Client: The target is an Hpt domain protein from Methyloligella: MPTPSDSVRRAEAAVEALSPSFRAWLGEEVQALVEACRAAETEDFSIESRQGIYLSAHTLKGQASTLGQPQIAKLAASLCRLLGHWRPSEDYRELAAEHVAAIDGVYRRNDPEIANRLAYALVQEMNRRTDALLDAPAESE

The starting nanobody, numbered sequentially, is: QVQLQESGGGLVQAGGSLRLSCAVSGIILSNMFNYWYRQAPGKQRELVAIITISGLTVYADSAKGRFTISRDNTKNTVYLQMDNLKPEDTAVYYCNADRFSDDYWGQGTQVTVSS

Backbone model:
């Protein structure tokens, strides 16, 4: 007869088998975002290349919290906001790339407590800098 | 060619201090996340400290209050100031920089803390 600890081990194994699928899906979306950002960097963030970033960021914004990564969802939301109010400048390009690097950096940390601290700090910083850029007056010629 | 070179390790008495340096060539550190890891014999490698692209810092609990990560962008170098060292800090210390899938490691520097 199985003991309670045997039943718990079987349940934990089943949960663990499902977790790799969720992490693999999340990793594919983060990689797509990274590739879109690299393409944008080579194209000086053309309209088409920004749309590629937006597609992946919007997907992460909508799904990452359900997949156990609510801070990635918040970073993605900040990136969507920046892209949605885009003004071509080096500051906008740099901040967009930093959002993608932040999402990738949080995803790649495998110590959950460290990843959460990093993510919290990055969410605050990315939102603050996005607010500052979006609130800045338009540059005169 | 990308190179990360750690230096500043050595033997120190408990309670002492060391400053590790990681001089980097071939990439621009300020565009990347920068890390210090350590690995003691027979243990898994563990993260010690992070400095982000924007300069925010995050520490493992074992390092909080004793270690300080910093970066000098003009010298393309990241540092780890280690104070109040303990024998359990004995390890090979590695610097690491990554951005996206680009992931670079140094060869490591030995830190030995005697009691």
């Amino acid at each position: 007869m199985p003991t309670p600890s045997d039943s718990v081990r079987r349940a934990e194994a089943a949960v663990e088998a499902l977790s790799p699928s969720f992490r693999a899906w999340l990793g594919e979306e983060v990689q797509a975002l990274v590739e879109a950002c690299r393409a944008a960097e080579t194209e000086d963030f053309s309209i088409e290349s920004r749309q590629g970033i937006y597609l992946s960021a919007h997907t992460l914004k909508g799904q990452a919290s359900t997949l156990g990564q609510p801070q990635i969802a918040k970073l993605a939301a900040s990136l969507c906001r920046l892209l949605g109010h885009w003004r071509p400048s080096e500051d906008y390009r740099e901040l967009a790339a930093e959002h993608v690097a932040a999402i990738d950096g949080v995803y790649r940390r495998n110590d959950p407590e460290i990843a959460n601290r990093l993510a919290y700090a990055l969410v605050q910083e990315m939102n603050r800098r996005t607010d500052a850029l979006l609130d800045a007056p338009a540059e005169s010629e | 060619q990308v190179q990360l070179q750690e230096s500043g390790g050595g033997l120190v008495q408990a309670g002492g201090s060391l400053r590790l340096s990681c001089a980097v060539s071939g990439i621009i550190l300020s565009n990347m996340f920068n890390y210090w890891y350590r690995q003691a014999p027979g243990k898994q490698r563990e993260l010690v400290a992070i400095i982000t692209i924007s300069g925010l810092t995050v520490y493992a609990d074992s390092a909080k209050g004793r270690f300080t990560i910093s970066r000098d962008n003009t010298k393309n170098t990241v540092y780890l100031q280690m104070d109040n060292l303990k024998p359990e800090d004995t390890a090979v210390y590695y610097c690491n920089a990554d951005r996206f899938s680009d992931d670079y490691w140094g060869q490591g520097t030995q830190v030995t803390v005697s009691s």

Consultant: All the structures and outcomes here are computed predictions about the interface, not measurements.

Client: What does L56M/S101G do in the first round?

Consultant: It ranks lower than the starting design, which remains the incumbent. Met56 lies against the target's Ala121 and Glu125 just as leucine does, and Gly101, like serine, only grazes the target. The contacts don't explain the drop.

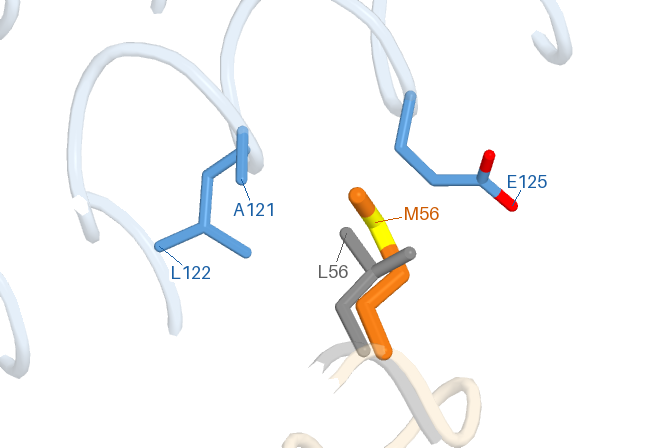
L56M, with the old side chain in gray, the new in orange, and target Ala121, Leu122 and Glu125 in blue. In every panel, a dashed line is a polar contact in that particular model; only those that persist from model to model count as bonds in the text.

Client: How about Y35H/R99N?

Consultant: The pair is predicted to be strongly deleterious. In the incumbent, Tyr35 rests on and hydrogen-bonds to target Arg109, while Arg99 forms a salt bridge with target Glu41. The variant cannot be placed reliably, perhaps because the shorter side chains miss one or both partners.

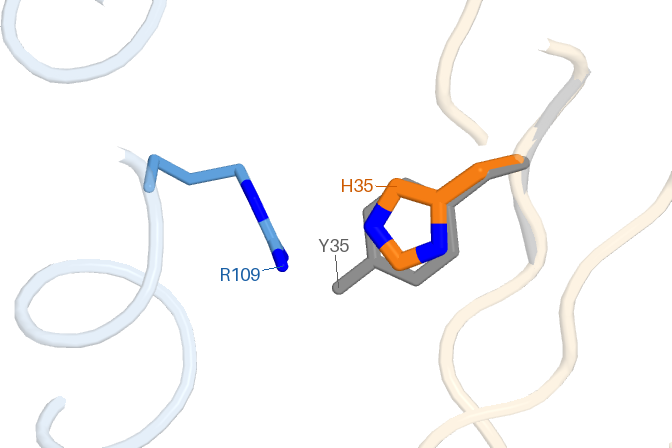
Y35H overlaid on the incumbent's pose, beside target Arg109.

Client: And F100H?

Consultant: It ranks far lower. Phe100, in CDR3, nestles among the target's Val34, Cys37, Arg38, Val100, Ala101 and Asp104. With histidine, no dependable complex emerges, suggesting that a smaller, more polar ring suits this largely hydrophobic patch poorly.

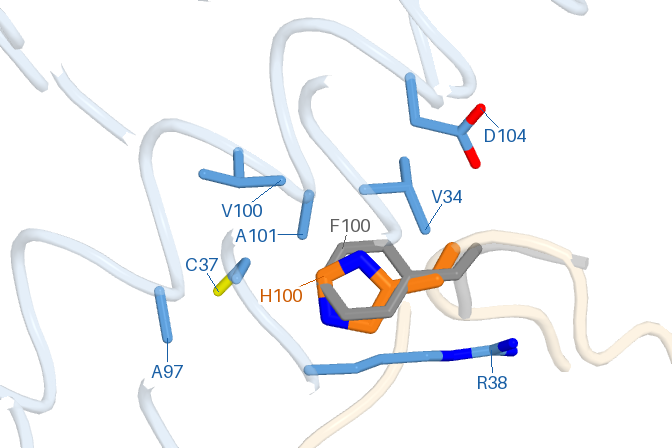
F100H among target Val34, Cys37, Arg38, Val100 and Ala101.

Client: What happens with F100Y/S101Q?

Consultant: That is expected to reduce affinity. Tyr100 keeps most of phenylalanine's contacts but loses target Cys37, while Gln101 gains a hydrogen bond to target Gln31. The added hydroxyl may fit awkwardly, though neither substitution is tested alone.

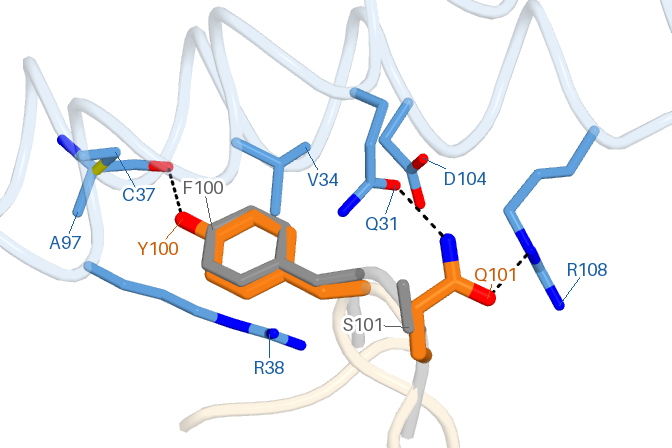
F100Y/S101Q near target Gln31, Val34, Cys37 and Arg38.

Client: Where does F33L/I50W land?

Consultant: Far lower in the ranking, with no trustworthy binding geometry. In the incumbent, Phe33 of CDR1 covers target Ala101, Leu118 and Leu122, and Ile50 of CDR2 meets the same Leu118. Shrinking one side chain and enlarging the other could upset this shared hydrophobic cluster.

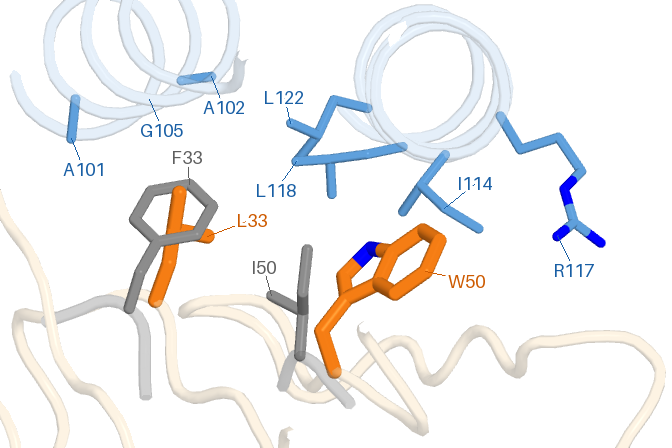
F33L/I50W facing target Ala101, Leu118 and Leu122.

Client: What about S54Y/L56V?

Consultant: It is predicted to diminish binding sharply. The binder's Ser54 skims target Glu98, Glu125 and Arg129, and its Leu56 leans on target Ala121 and Glu125. The variant's placement is uncertain, and this round alone cannot say which substitution is responsible.

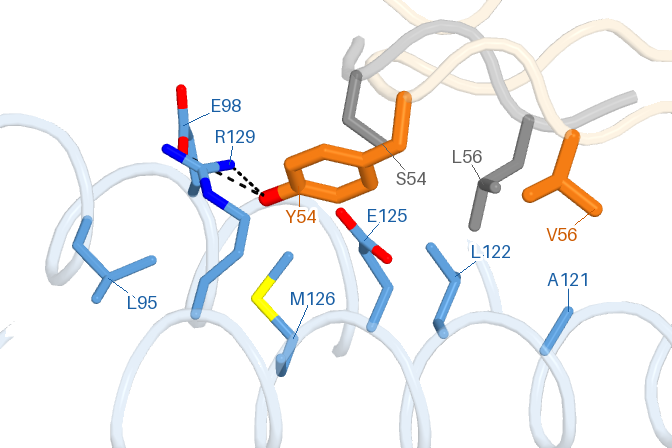
S54Y/L56V near target Glu98, Ala121, Glu125 and Arg129.

Client: How does R99E fare?

Consultant: A large loss of affinity is expected. The charge reversal replaces the salt-bridge partner of target Glu41 with another acid. Repulsion is a plausible cause, although there is no reliable structure to show it.

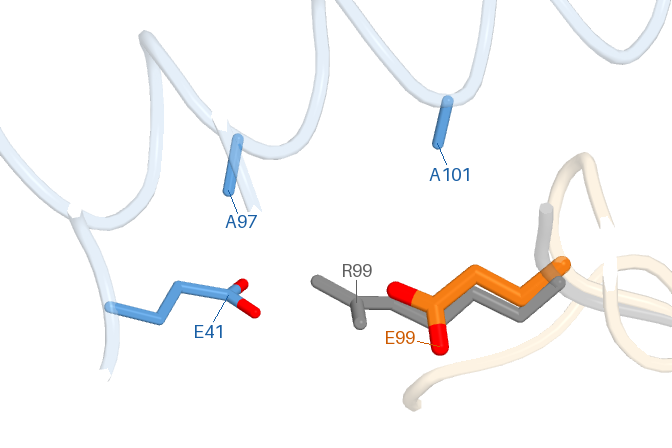
R99E overlaid on the incumbent's pose, near target Glu41, Ala97 and Ala101.

Client: And L56V by itself?

Consultant: It ranks higher and becomes the incumbent. Val56 stays against target Glu125 but lets go of Ala121. Elsewhere, binder Phe100 gains a backbone hydrogen bond to target Arg108, and binder Ile50 eases off target Leu118, so the smaller residue may let the nanobody settle differently. This also points to Tyr54 as the likely problem in the earlier pair.

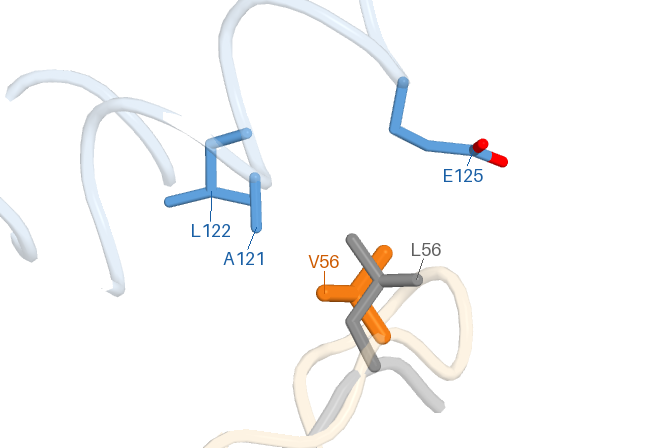
L56V beside target Ala121, Leu122 and Glu125.

Client: What comes of S54F/F100Q?

Consultant: The design ranks far lower, with no convincing docked arrangement. It gives up the ring that fills the patch around target Val34 and Val100, and adds bulk where serine only brushes target Glu125 and Met126. Either could be costly.

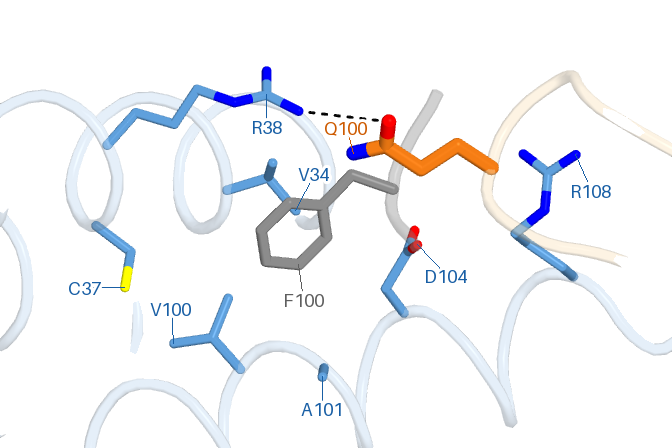
F100Q among target Val34, Cys37, Val100 and Arg108.

Client: How about F33Y/F100S?

Consultant: It is predicted to be highly deleterious. Both phenylalanines occupy hydrophobic sites in the incumbent, and the variant has no well-defined position on the target. Serine probably leaves its site unfilled, but the effect of Tyr33 cannot be separated out.

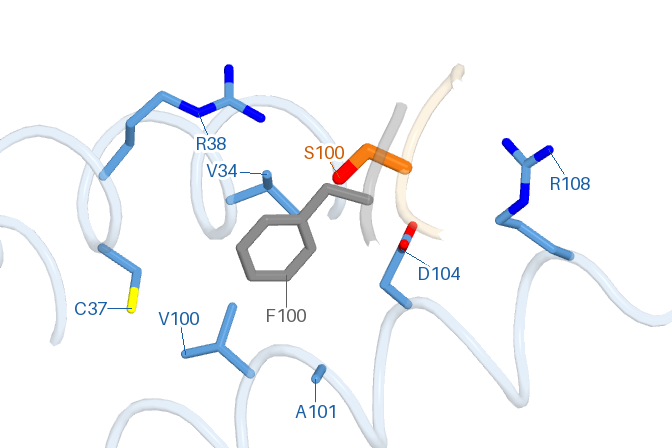
F100S near target Val34, Cys37, Arg38 and Val100.

Client: What does D98V do?

Consultant: It is expected to enhance affinity, and it is carried forward. Asp98 forms a salt bridge with target Arg108, which valine hardly reaches, and binder Tyr35 loses its hydrogen bond to target Arg109. However, binder Phe33 gains contact with target Ala102. Stripping water from a carboxylate may cost more here than the salt bridge repays.

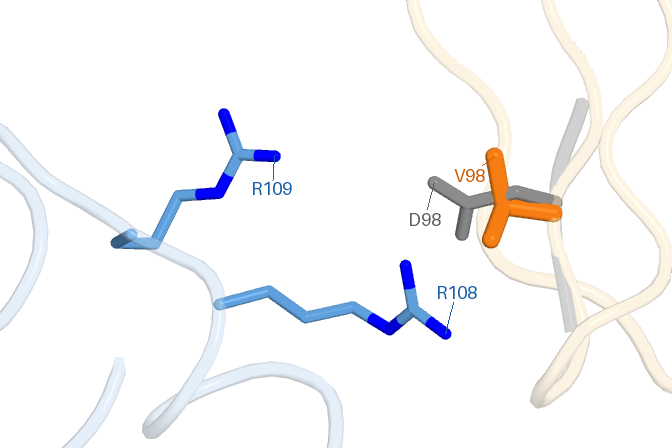
D98V beside target Arg108 and Arg109.

Client: And F33I/I53R?

Consultant: That ranks far lower and yields no credible complex. The incumbent's Phe33 spreads over target Ala101, Ala102, Gly105, Leu118 and Leu122, a surface that branched isoleucine may cover poorly. Its Ile53 touches target Glu98, so arginine looks attractive there, but this pair cannot reveal its individual effect.

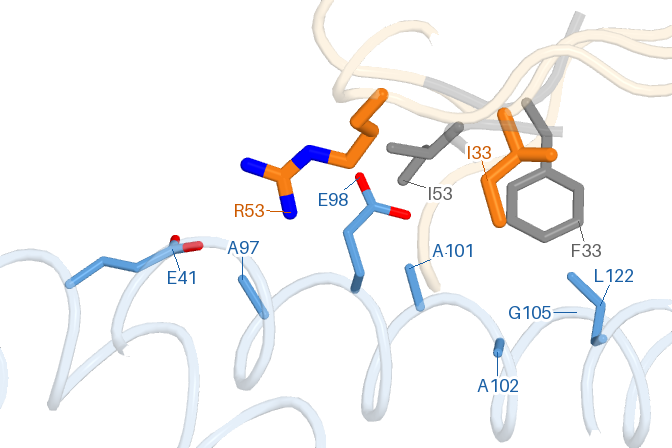
F33I/I53R near target Glu98, Ala101, Ala102 and Leu122.

Client: What happens with S54V/S101D?

Consultant: It is predicted to boost binding, and both substitutions join the incumbent. Where Ser54 rests only on target Glu125, Val54 also reaches Glu98, Met126 and Arg129, with a backbone hydrogen bond to that arginine. Asp101 turns a glancing contact with target Arg108 into a salt bridge, and binder Val58 picks up target Ile114. Either substitution could account for the gain.

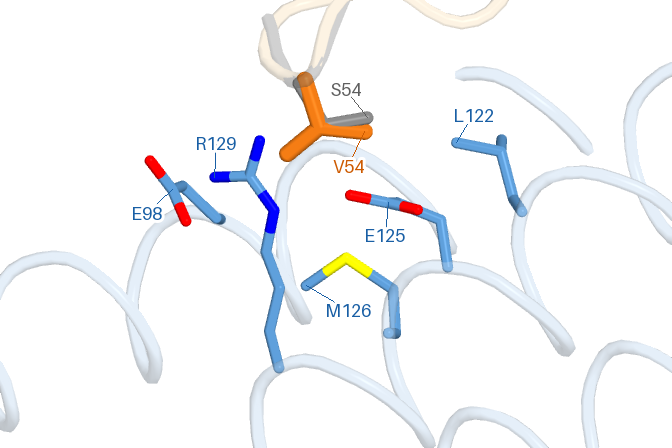
S54V among target Glu98, Glu125, Met126 and Arg129.

Client: How does V98E compare?

Consultant: It ranks lower, so valine stays. Val98 has no persistent target contact, whereas Glu98 forms a salt bridge with target Arg109, and binder Tyr35 regains its hydrogen bond there. Both acids thus trail valine despite pairing with arginines, which fits a penalty for partly burying charge at this position.

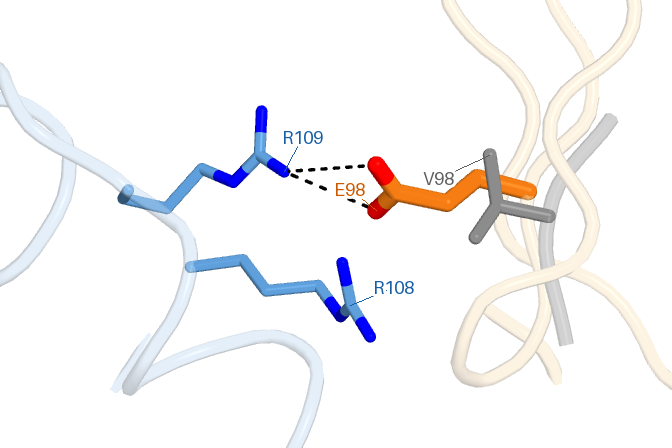
V98E beside target Arg108 and Arg109.

Client: What about F33R?

Consultant: It is expected to reduce affinity greatly. Arg33 hydrogen-bonds to the backbone of target Ala101 and still touches Gly105, but abandons Ala102, Leu118 and Leu122 and brings positive charge near target Arg108. Lost hydrophobic contact and repulsion probably outweigh the new bond.

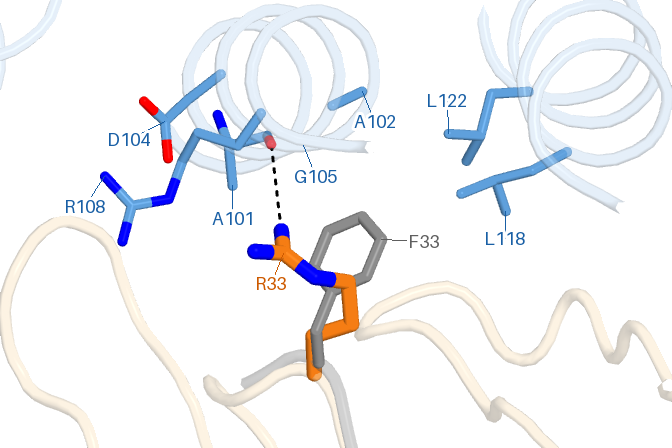
F33R facing target Ala101, Gly105, Arg108, Leu118 and Leu122.

Client: And D101T?

Consultant: It is predicted to be neutral, and the incumbent keeps Asp101. Threonine trades the salt bridge with target Arg108 for a hydrogen bond to target Arg38. That bridge seems replaceable, hinting that Val54 matters more in the earlier gain.

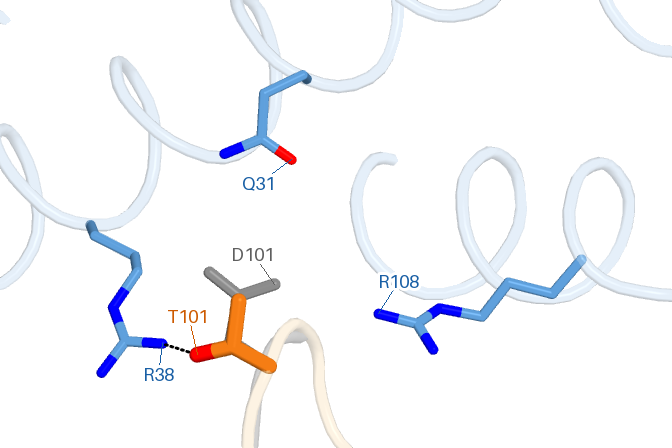
D101T near target Gln31, Arg38 and Arg108.

Client: What is the result for I50Y?

Consultant: Predicted binding is much diminished. Ile50 lightly touches target Arg109, Ile114 and Leu118, while tyrosine presses on Arg109 and Leu118. Its neighbors in the binder lose out: Phe33 leaves target Ala101, Leu47 leaves target Ile114, and Tyr37 loses its hydrogen bond to target Arg109. The ring appears too large for the space.

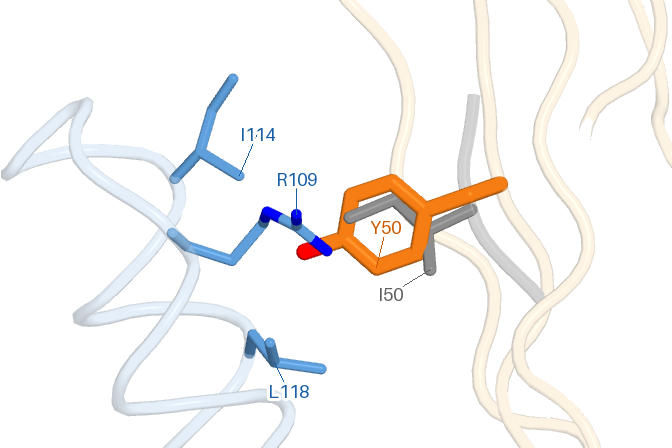
I50Y beside target Arg109, Ile114 and Leu118.

Client: How does L29I/F33R do?

Consultant: It ranks far lower, with no reliable placement. The binder's Leu29 makes no lasting contact with the target, and F33R alone is already strongly unfavorable, so replacing the phenylalanine is the likelier cause.

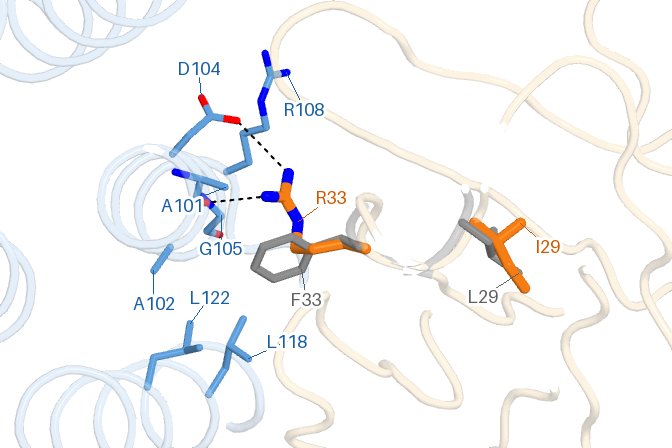
L29I/F33R, with target Ala101, Gly105, Arg108 and Leu122.

Client: Which design is best overall?

Consultant: The one carrying S54V/L56V/D98V/S101D, which ranks far higher than the start and has a confidently predicted interface: QVQLQESGGGLVQAGGSLRLSCAVSGIILSNMFNYWYRQAPGKQRELVAIITIVGVTVYADSAKGRFTISRDNTKNTVYLQMDNLKPEDTAVYYCNAVRFDDDYWGQGTQVTVSS

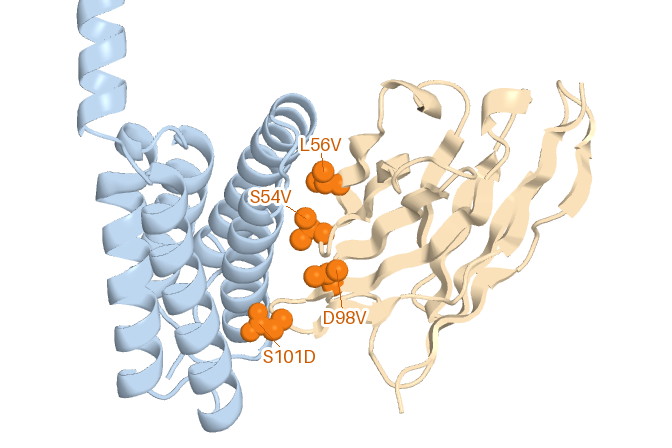
The final complex, with the target pale blue, the binder pale orange and the substituted side chains as orange spheres.

Client: So what does this target want from a binder?

Consultant: The predictions favor two phenylalanine anchors against its helices: Phe33 on the surface around target Ala101, Leu118 and Leu122, and Phe100 in the patch around target Val34, Cys37 and Val100. Around them, they favor complementary charges, with binder Arg99 meeting target Glu41. The binder's Asp102 and Asp61 pair with target Arg38 and Arg117, though neither is varied here.

In CDR2, compact aliphatic residues do best: Ile50, Val54 and Val56. In CDR3, position 98 prefers valine to an acid, while position 101 accepts aspartate or threonine.

The predictions argue against polar or smaller replacements for the anchors, a negative charge at binder position 99, and large rings at position 50 and probably 54. An extra salt bridge or hydrogen bond is not enough by itself to improve predicted binding.